Q: The target is 5-hydroxyisourate hydrolase: MASGMRSPITSHVLDAQRGQPAQGVRVELKRENPSTQSWDFVSTDTTNKDGRAVALLPPGSQVEPGLYVMRFYTQAYFTELDQKSFYPFVEVHFCVDQPSDHYHIPLLLSSHSYTTYRGS

The starting binder is a nanobody: QLQLQESGPGLVKPSETLSLTCTVSGGSIRSIITYWGWIRQPPGKGLEWIGHILNARSAHYNPSLENRVTISVDTSKNQFSLKLSSVTAADTAVYYCARILVYYDDDDDYFEFYRGQGTLVTVSS

A model of the two together, with the target as the first chain:
Amino acid sequence: MASGMRSPITSHVLDAQRGQPAQGVRVELKRENPSTQSWDFVSTDTTNKDGRAVALLPPGSQVEPGLYVMRFYTQAYFTELDQKSFYPFVEVHFCVDQPSDHYHIPLLLSSHSYTTYRGS
Amino acid sequence: QLQLQESGPGLVKPSETLSLTCTVSGGSIRSIITYWGWIRQPPGKGLEWIGHILNARSAHYNPSLENRVTISVDTSKNQFSLKLSSVTAADTAVYYCARILVYYDDDDDYFEFYRGQGTLVTVSS
């Protein structure tokens, strides 16, 4: 994916139990309103066949600096697989301070564990 | 490319311990996240996660199996293993080892998924 042709905020979810991309995970993005300290809805997307959420923001747009949270609706995902999950959802908070950077929020997901990271 | 091969007895008697080894060949470990896992598929049923080790340090197991299962890594042999104690006929399945590697390359992350061909283990008298 060319960097100028993608959402400035993306995600990638891997089903670590099946060793496959986690297709069909709903993802919700919110930004903290610094005046009220409440969370404003920004967008939603659903992971594609490659486990990627690539349409959270318009391609090539700049991202407003601030505090963000990405919510992954992981319980619904596991329910469709007839599996139990410990987590009703997973939330990952992150900071945006460079509007022209790309922010990628990945998730390695299993029913009773998750891992996220920021690469070097 | 990295290759994974399961090995171990194909027949195990009830009440005994199932023991499998996964051998890794053909590649090197150069990722920022390394996942080592075991999954199985009983005949006519879906895949079942057994457990995994993350970055050779954190072991996590399926709660339905956790009192009978151990996953371990032998770094000197580039191998990892599964032991499942007190087996019954319900543990008959194809067993797969799996490895997930995460890299950053240029402008994006990449997950590499490796799974062995699987080995059938039958629990029978």
């Amino acid at each position: 994916m060319a960097s100028g042709m993608r959402s400035p905020i993306t995600s990638h979810v891997l089903d670590a139990q099946r060793g496959q991309p986690a297709q069909g995970v709903r993802v919700e993005l919110k930004r903290e309103n610094p005046s009220t300290q409440s969370w404003d809805f920004v967008s939603t997307d659903t992971t594609n066949k490659d486990g990627r959420a690539v349409a959270l923001l318009p391609p090539g747009s700049q991202v407003e600096p601030g505090l963000y949270v990405m919510r992954f609706y992981t319980q619904a995902y596991f329910t469709e697989l007839d599996q139990k999950s410990f987590y009703p959802f997973v939330e990952v908070h992150f900071c945006v301070d460079q509007p022209s950077d790309h922010y990628h929020i990945p998730l390695l997901l299993s029913s009773h564990s998750y891992t996220t990271y920021r690469g070097s | 490319q990295l290759q994974l091969q399961e090995s171990g007895p194909g027949l195990v008697k009830p009440s005994e311990t199932l023991s499998l080894t996964c051998t890794v060949s053909g590649g090197s470990i150069r990722s920022i996240i390394t996942y080592w896992g075991w999954i199985r598929q009983p005949p006519g049923k879906g895949l079942e996660w057994i457990g995994h080790i993350l970055n050779a340090r954190s072991a996590h197991y399926n709660p339905s199996l956790e009192n009978r299962v151990t996953i371990s890594v032998d770094t000197s042999k580039n191998q990892f293993s599964l032991k499942l104690s007190s087996v019954t006929a319900a543990d008959t399945a194809v067993y797969y080892c799996a490895r997930i590697l995460v890299y950053y390359d240029d402008d994006d992350d990449y997950f590499e998924f490796y799974r062995g061909q699987g080995t059938l283990v039958t629990v029978s008298s």

Where do they meet?

A: On target strands and loops offering Leu14, Leu108 and Tyr117 for packing, alongside His12, His104 and the positively charged Arg6 and Arg52. Numbering is sequential along each chain, not by an antibody scheme. All structures and outcomes here are computed predictions, untested by experiment.

Q: The first trial swaps binder tyrosine 35 to threonine, aspartate 107 to glutamate and phenylalanine 113 to histidine. The originals contact target Ala16, Arg6 and Gly19, respectively. Does binding go down?

A: Yes, predicted binding drops, so the start remains the current lead. No reliable pose emerges, and no single swap can be blamed.

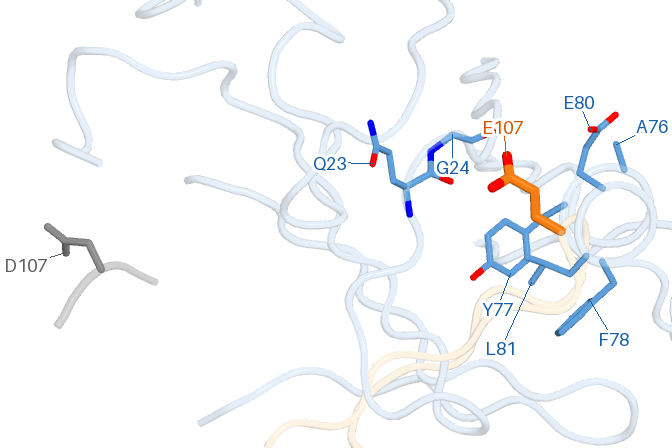
Aspartate 107 to glutamate, overlaid on the earlier pose near target Gln23 and Tyr77, with the old side chain gray, the new orange and target residues blue. Dashes in these pictures mark polar contacts in a single prediction; the text counts only contacts that most of the models share.

Q: In the binder's CDR3 loop, Tyr104 rests against target Tyr117 and Gly119, and Phe111 against target His12, Leu14 and Leu108. Is tyrosine 104 to asparagine with phenylalanine 111 to tyrosine beneficial, detrimental or neutral?

A: Detrimental, as modelled. The pose is uncertain, but losing one ring and making another more polar may weaken packing.

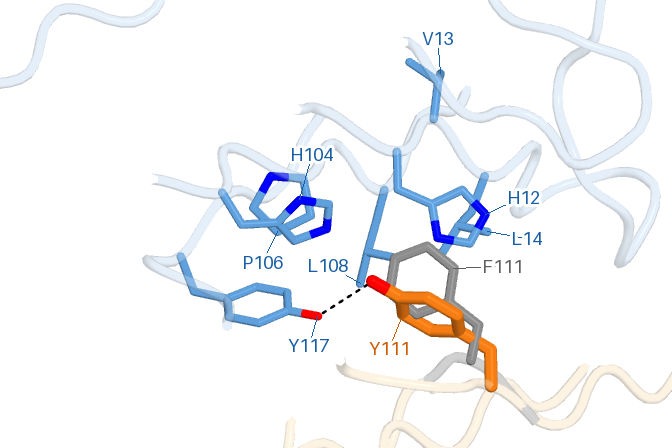
Phenylalanine 111 to tyrosine, near target His12, Leu14 and Leu108.

Q: Take isoleucine 32 to tryptophan, tyrosine 104 to phenylalanine and aspartate 107 to glutamate. The first two originals touch target Tyr117, the third target Arg6. Is affinity gained or lost?

A: Predicted affinity is lost. Without a dependable pose, the contacts cannot explain why.

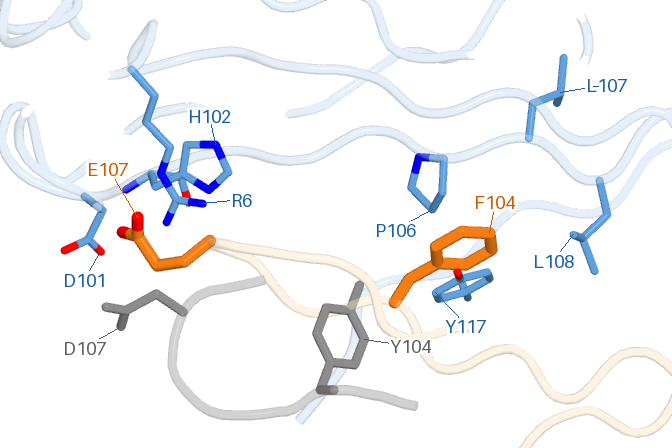
Tyrosine 104 to phenylalanine and aspartate 107 to glutamate, overlaid on the earlier pose near target Arg6 and Tyr117.

Q: CDR3's Asp109 forms a salt bridge with target Arg52 and hydrogen bonds with target His104 and Tyr117. Is the binder worse after aspartate 109 to arginine?

A: Yes, it is expected to bind worse than the current lead. Its placement is unclear, but a long, positive side chain probably suits neither the nearby arginine nor those hydrogen bonds.

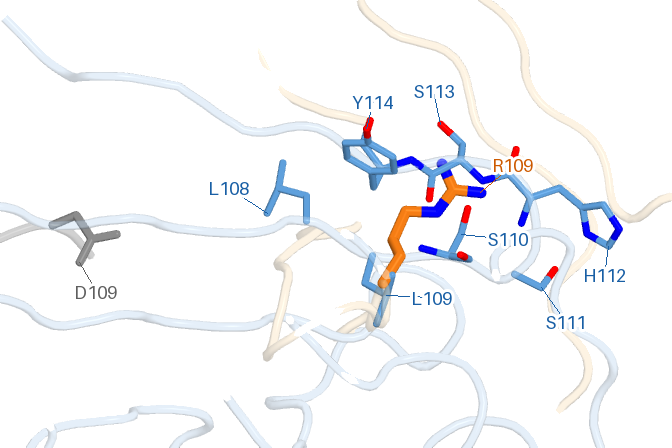
Aspartate 109 to arginine, overlaid on the earlier pose near target Leu108, Ser110 and His112.

Q: Which way does affinity move with tyrosine 35 to leucine in CDR1, alanine 59 to threonine in CDR2 and aspartate 107 to glycine? The tyrosine touches target Ala16, the alanine has no steady partner, and the aspartate's backbone bonds to target Arg6.

A: Upward in the prediction, making this the current lead. Binder Leu35 meets target Leu108, Gly107's backbone bonds to target His102, and binder His60 picks up target Ser113. Hydrophobic packing and a freer loop may help, though no swap is isolated.

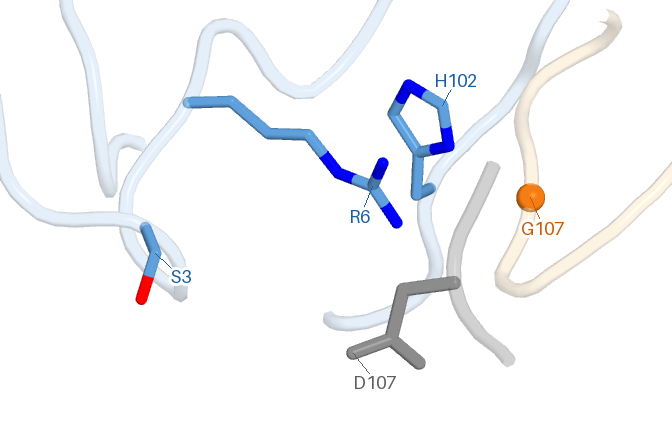
Aspartate 107 to glycine, near target Ser3, Arg6 and His102.

Q: CDR1's Ile29 makes no lasting target contact. Does binding fall after isoleucine 29 to threonine?

A: No, predicted binding rises, and the swap is kept. Binder Thr29 has no partner either, and binder Asp109 loses its salt bridge to target Arg52, so the contacts leave the gain unexplained.

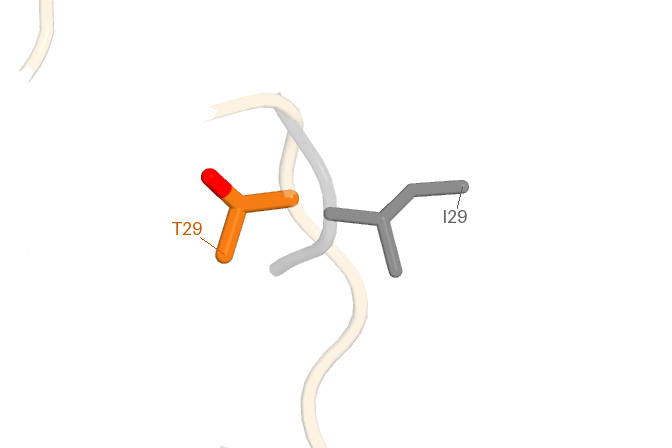
Isoleucine 29 to threonine, with no target residue close enough to draw.

Q: Binder Ile32 touches target Tyr117, Gly107 bonds to target His102, and Asp108 pairs with target Arg6 and Arg52. Which label fits isoleucine 32 to methionine, glycine 107 to threonine and aspartate 108 to threonine together?

A: Strongly detrimental, by prediction, with no trustworthy pose. Removing the charge facing two arginines is a plausible cause, but the other swaps may contribute.

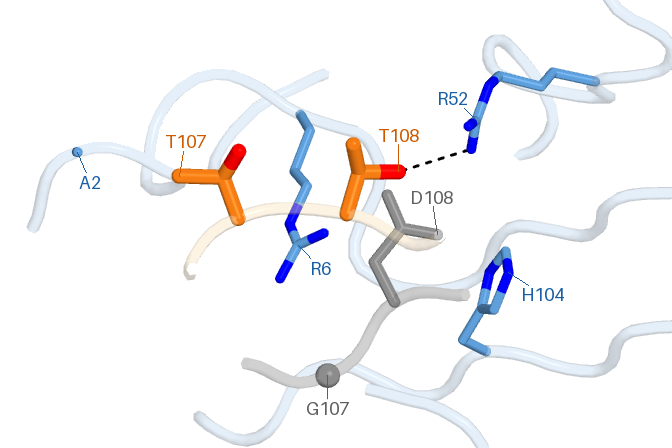
Aspartate 108 to threonine and glycine 107 to threonine, near target Arg6 and Arg52.

Q: Binder Ile33 lies against target Leu108 and Tyr117. Does isoleucine 33 to methionine, with the arginine-paired aspartate 108 to arginine, gain or lose affinity?

A: It loses a great deal of modelled affinity. Binder Met33 touches target Thr115 and Tyr117, while binder Arg108 sits close to target Arg6 and Arg52. Repulsion probably outweighs the new contacts made by framework Trp49.

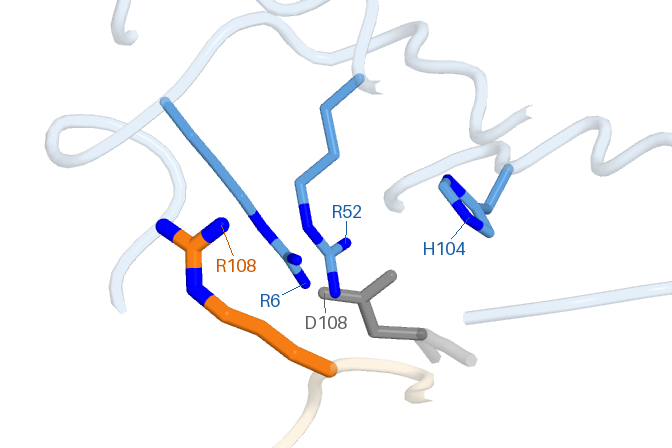
Aspartate 108 to arginine, near target Arg6, Arg52 and His104.

Q: CDR2's His52 only grazes target Ala16, and Gly107's backbone bonds to target His102. Is the binder worse after histidine 52 to aspartate and glycine 107 to lysine?

A: No, predicted binding is about the same, and the current lead stays. Binder Asp52 has no stable contact, while Lys107 forms a salt bridge with target Asp101. That bridge may add little, or the swaps may cancel.

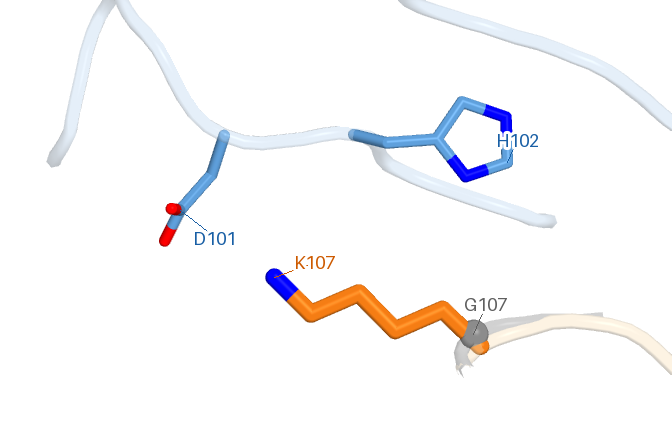
Glycine 107 to lysine, near target Asp101 and His102.

Q: CDR3's Phe113 now nestles against target Leu14, Gly19, Gln20 and Pro21. Where does affinity go with phenylalanine 113 to tyrosine?

A: Sharply downward, as computed. No convincing pose appears; the added hydroxyl may be hard to accommodate in this particular snug arrangement.

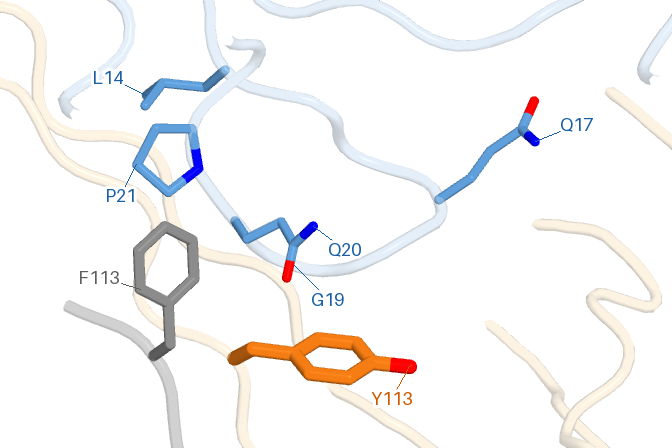
Phenylalanine 113 to tyrosine, near target Leu14, Gly19 and Pro21.

Q: Also in CDR3, Ile100 touches target Leu14, Ala16 and Gly19, and Val102 touches target Tyr117. Does binding drop with isoleucine 100 to methionine and valine 102 to isoleucine?

A: No, predicted binding rises greatly, and both swaps enter the current lead. Binder Met100 keeps target Leu14 and Gly19, while Ile102 spans target Leu14, Leu108 and Tyr117. Isoleucine's extra carbon may fill this hydrophobic patch better, though the credit belongs to the pair.

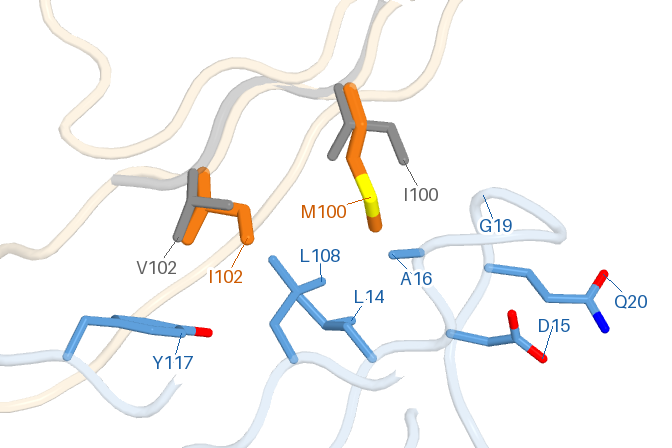
Isoleucine 100 to methionine and valine 102 to isoleucine, near target Leu14, Leu108 and Tyr117.

Q: Binder Asp108 pairs with target Arg52, Asp109 hydrogen-bonds to target His12, His104 and Tyr117, and Phe111 touches target Leu14, Gln20 and Pro21. How would you label aspartate 108 to tyrosine, aspartate 109 to methionine and phenylalanine 111 to methionine?

A: Severely detrimental in the prediction. The pose is unresolved, but removing both acids and the phenyl ring likely sacrifices polar bonds and packing together.

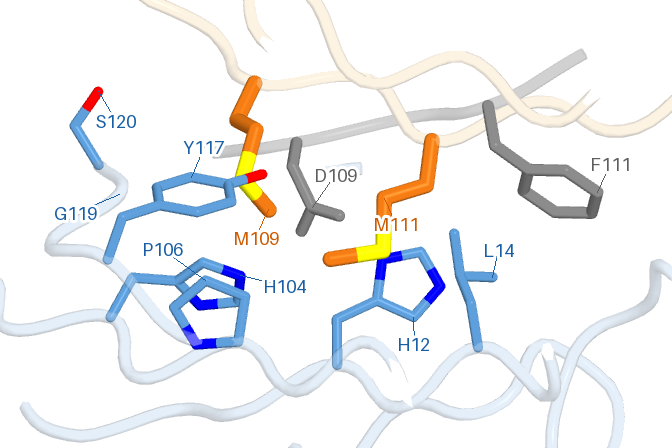
Aspartate 109 to methionine and phenylalanine 111 to methionine, near target His12, Leu14 and His104.

Q: CDR1's Ile33 still touches target Leu108 and Tyr117. Does isoleucine 33 to tryptophan gain or lose affinity?

A: It is predicted to lose heavily. Binder Trp33 trades target Leu108 for Thr115, and binder Met100 loses target Leu14. The bulky ring may disturb neighboring packing.

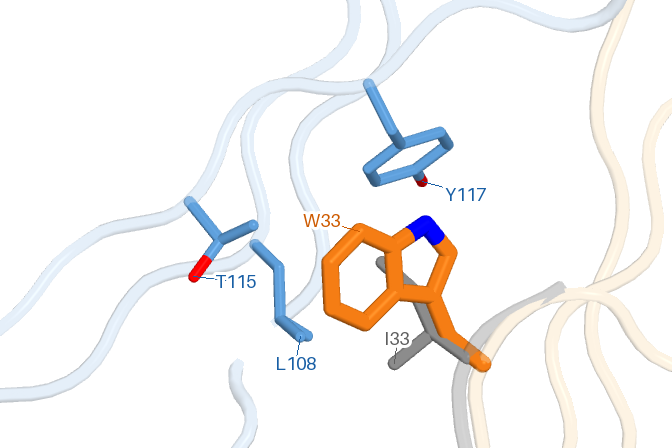
Isoleucine 33 to tryptophan, near target Leu108, Thr115 and Tyr117.

Q: Is the binder worse after aspartate 108 to leucine and aspartate 109 to glutamate? Together, the originals engage target His12, Arg52, His104 and Tyr117.

A: Yes, modelled binding is much worse. Binder Glu109 keeps the hydrogen bonds, but binder Leu108 finds no steady partner. The missing salt bridge is a likely cause, although packing also shifts elsewhere.

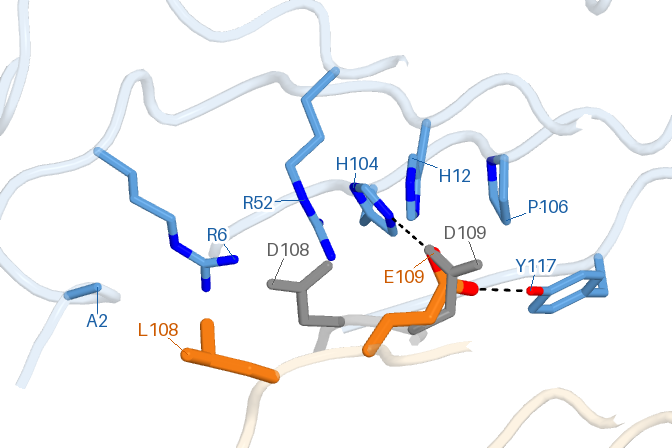
Aspartate 108 to leucine and aspartate 109 to glutamate, near target His12, Arg52 and His104.

Q: Binder Trp36 has no steady target contact, Asp108 engages target Arg52 and His104, and Phe113 now touches only target Gly19. Which way does affinity move with tryptophan 36 to glutamate, aspartate 108 to glutamate and phenylalanine 113 to tyrosine?

A: Upward, as predicted, and all three are kept. Binder Glu108 bridges target Arg6 and Arg52 and rests against target His102 and His104, so its longer reach may help, though this trial cannot isolate it. Binder Glu36 stays out of contact. Binder Tyr113, harmful earlier, touches target Gly19 and is perhaps tolerated because its surroundings have changed.

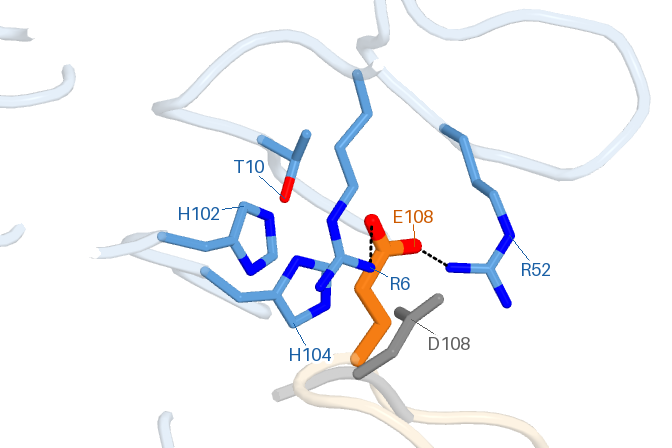
Aspartate 108 to glutamate, near target Arg6, Arg52, His102 and His104.

Q: Which design is best overall?

A: That one, predicted to bind far better than the start. It carries Thr29, Leu35, Glu36, Thr59, Met100, Ile102, Gly107, Glu108 and Tyr113.

Its sequence is: QLQLQESGPGLVKPSETLSLTCTVSGGSTRSIITLEGWIRQPPGKGLEWIGHILNARSTHYNPSLENRVTISVDTSKNQFSLKLSSVTAADTAVYYCARMLIYYDDGEDYFEYYRGQGTLVTVSS

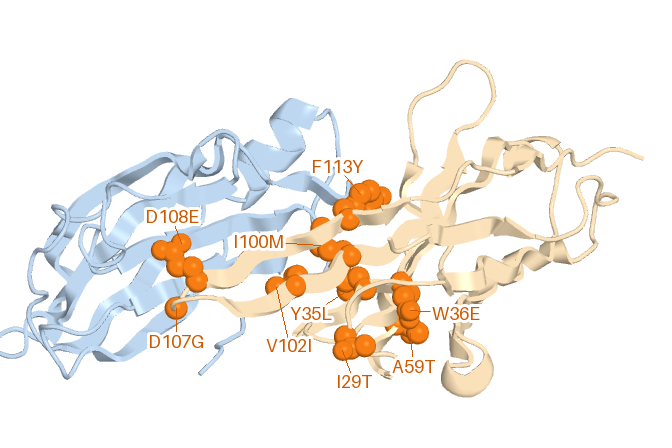
The final complex, with the target pale blue, the binder pale orange and side chains that differ from the start as orange spheres.

Q: What does this target want from a binder?

A: The predictions favor two acids in CDR3: Glu108 facing target Arg6 and Arg52, and Asp109 hydrogen-bonding to target His12, His104 and Tyr117. They also favor aliphatic binder residues Ile33, Leu35, Met100 and Ile102 around target Leu14, Leu108 and Tyr117, flanked by aromatic rings at binder positions 104, 111 and 113.

They disfavor designs with a neutral or positive side chain at binder position 108, arginine at 109 or tryptophan at 33. Tyrosine at binder position 113 calls for caution, since its effect appears to depend on the rest of the design.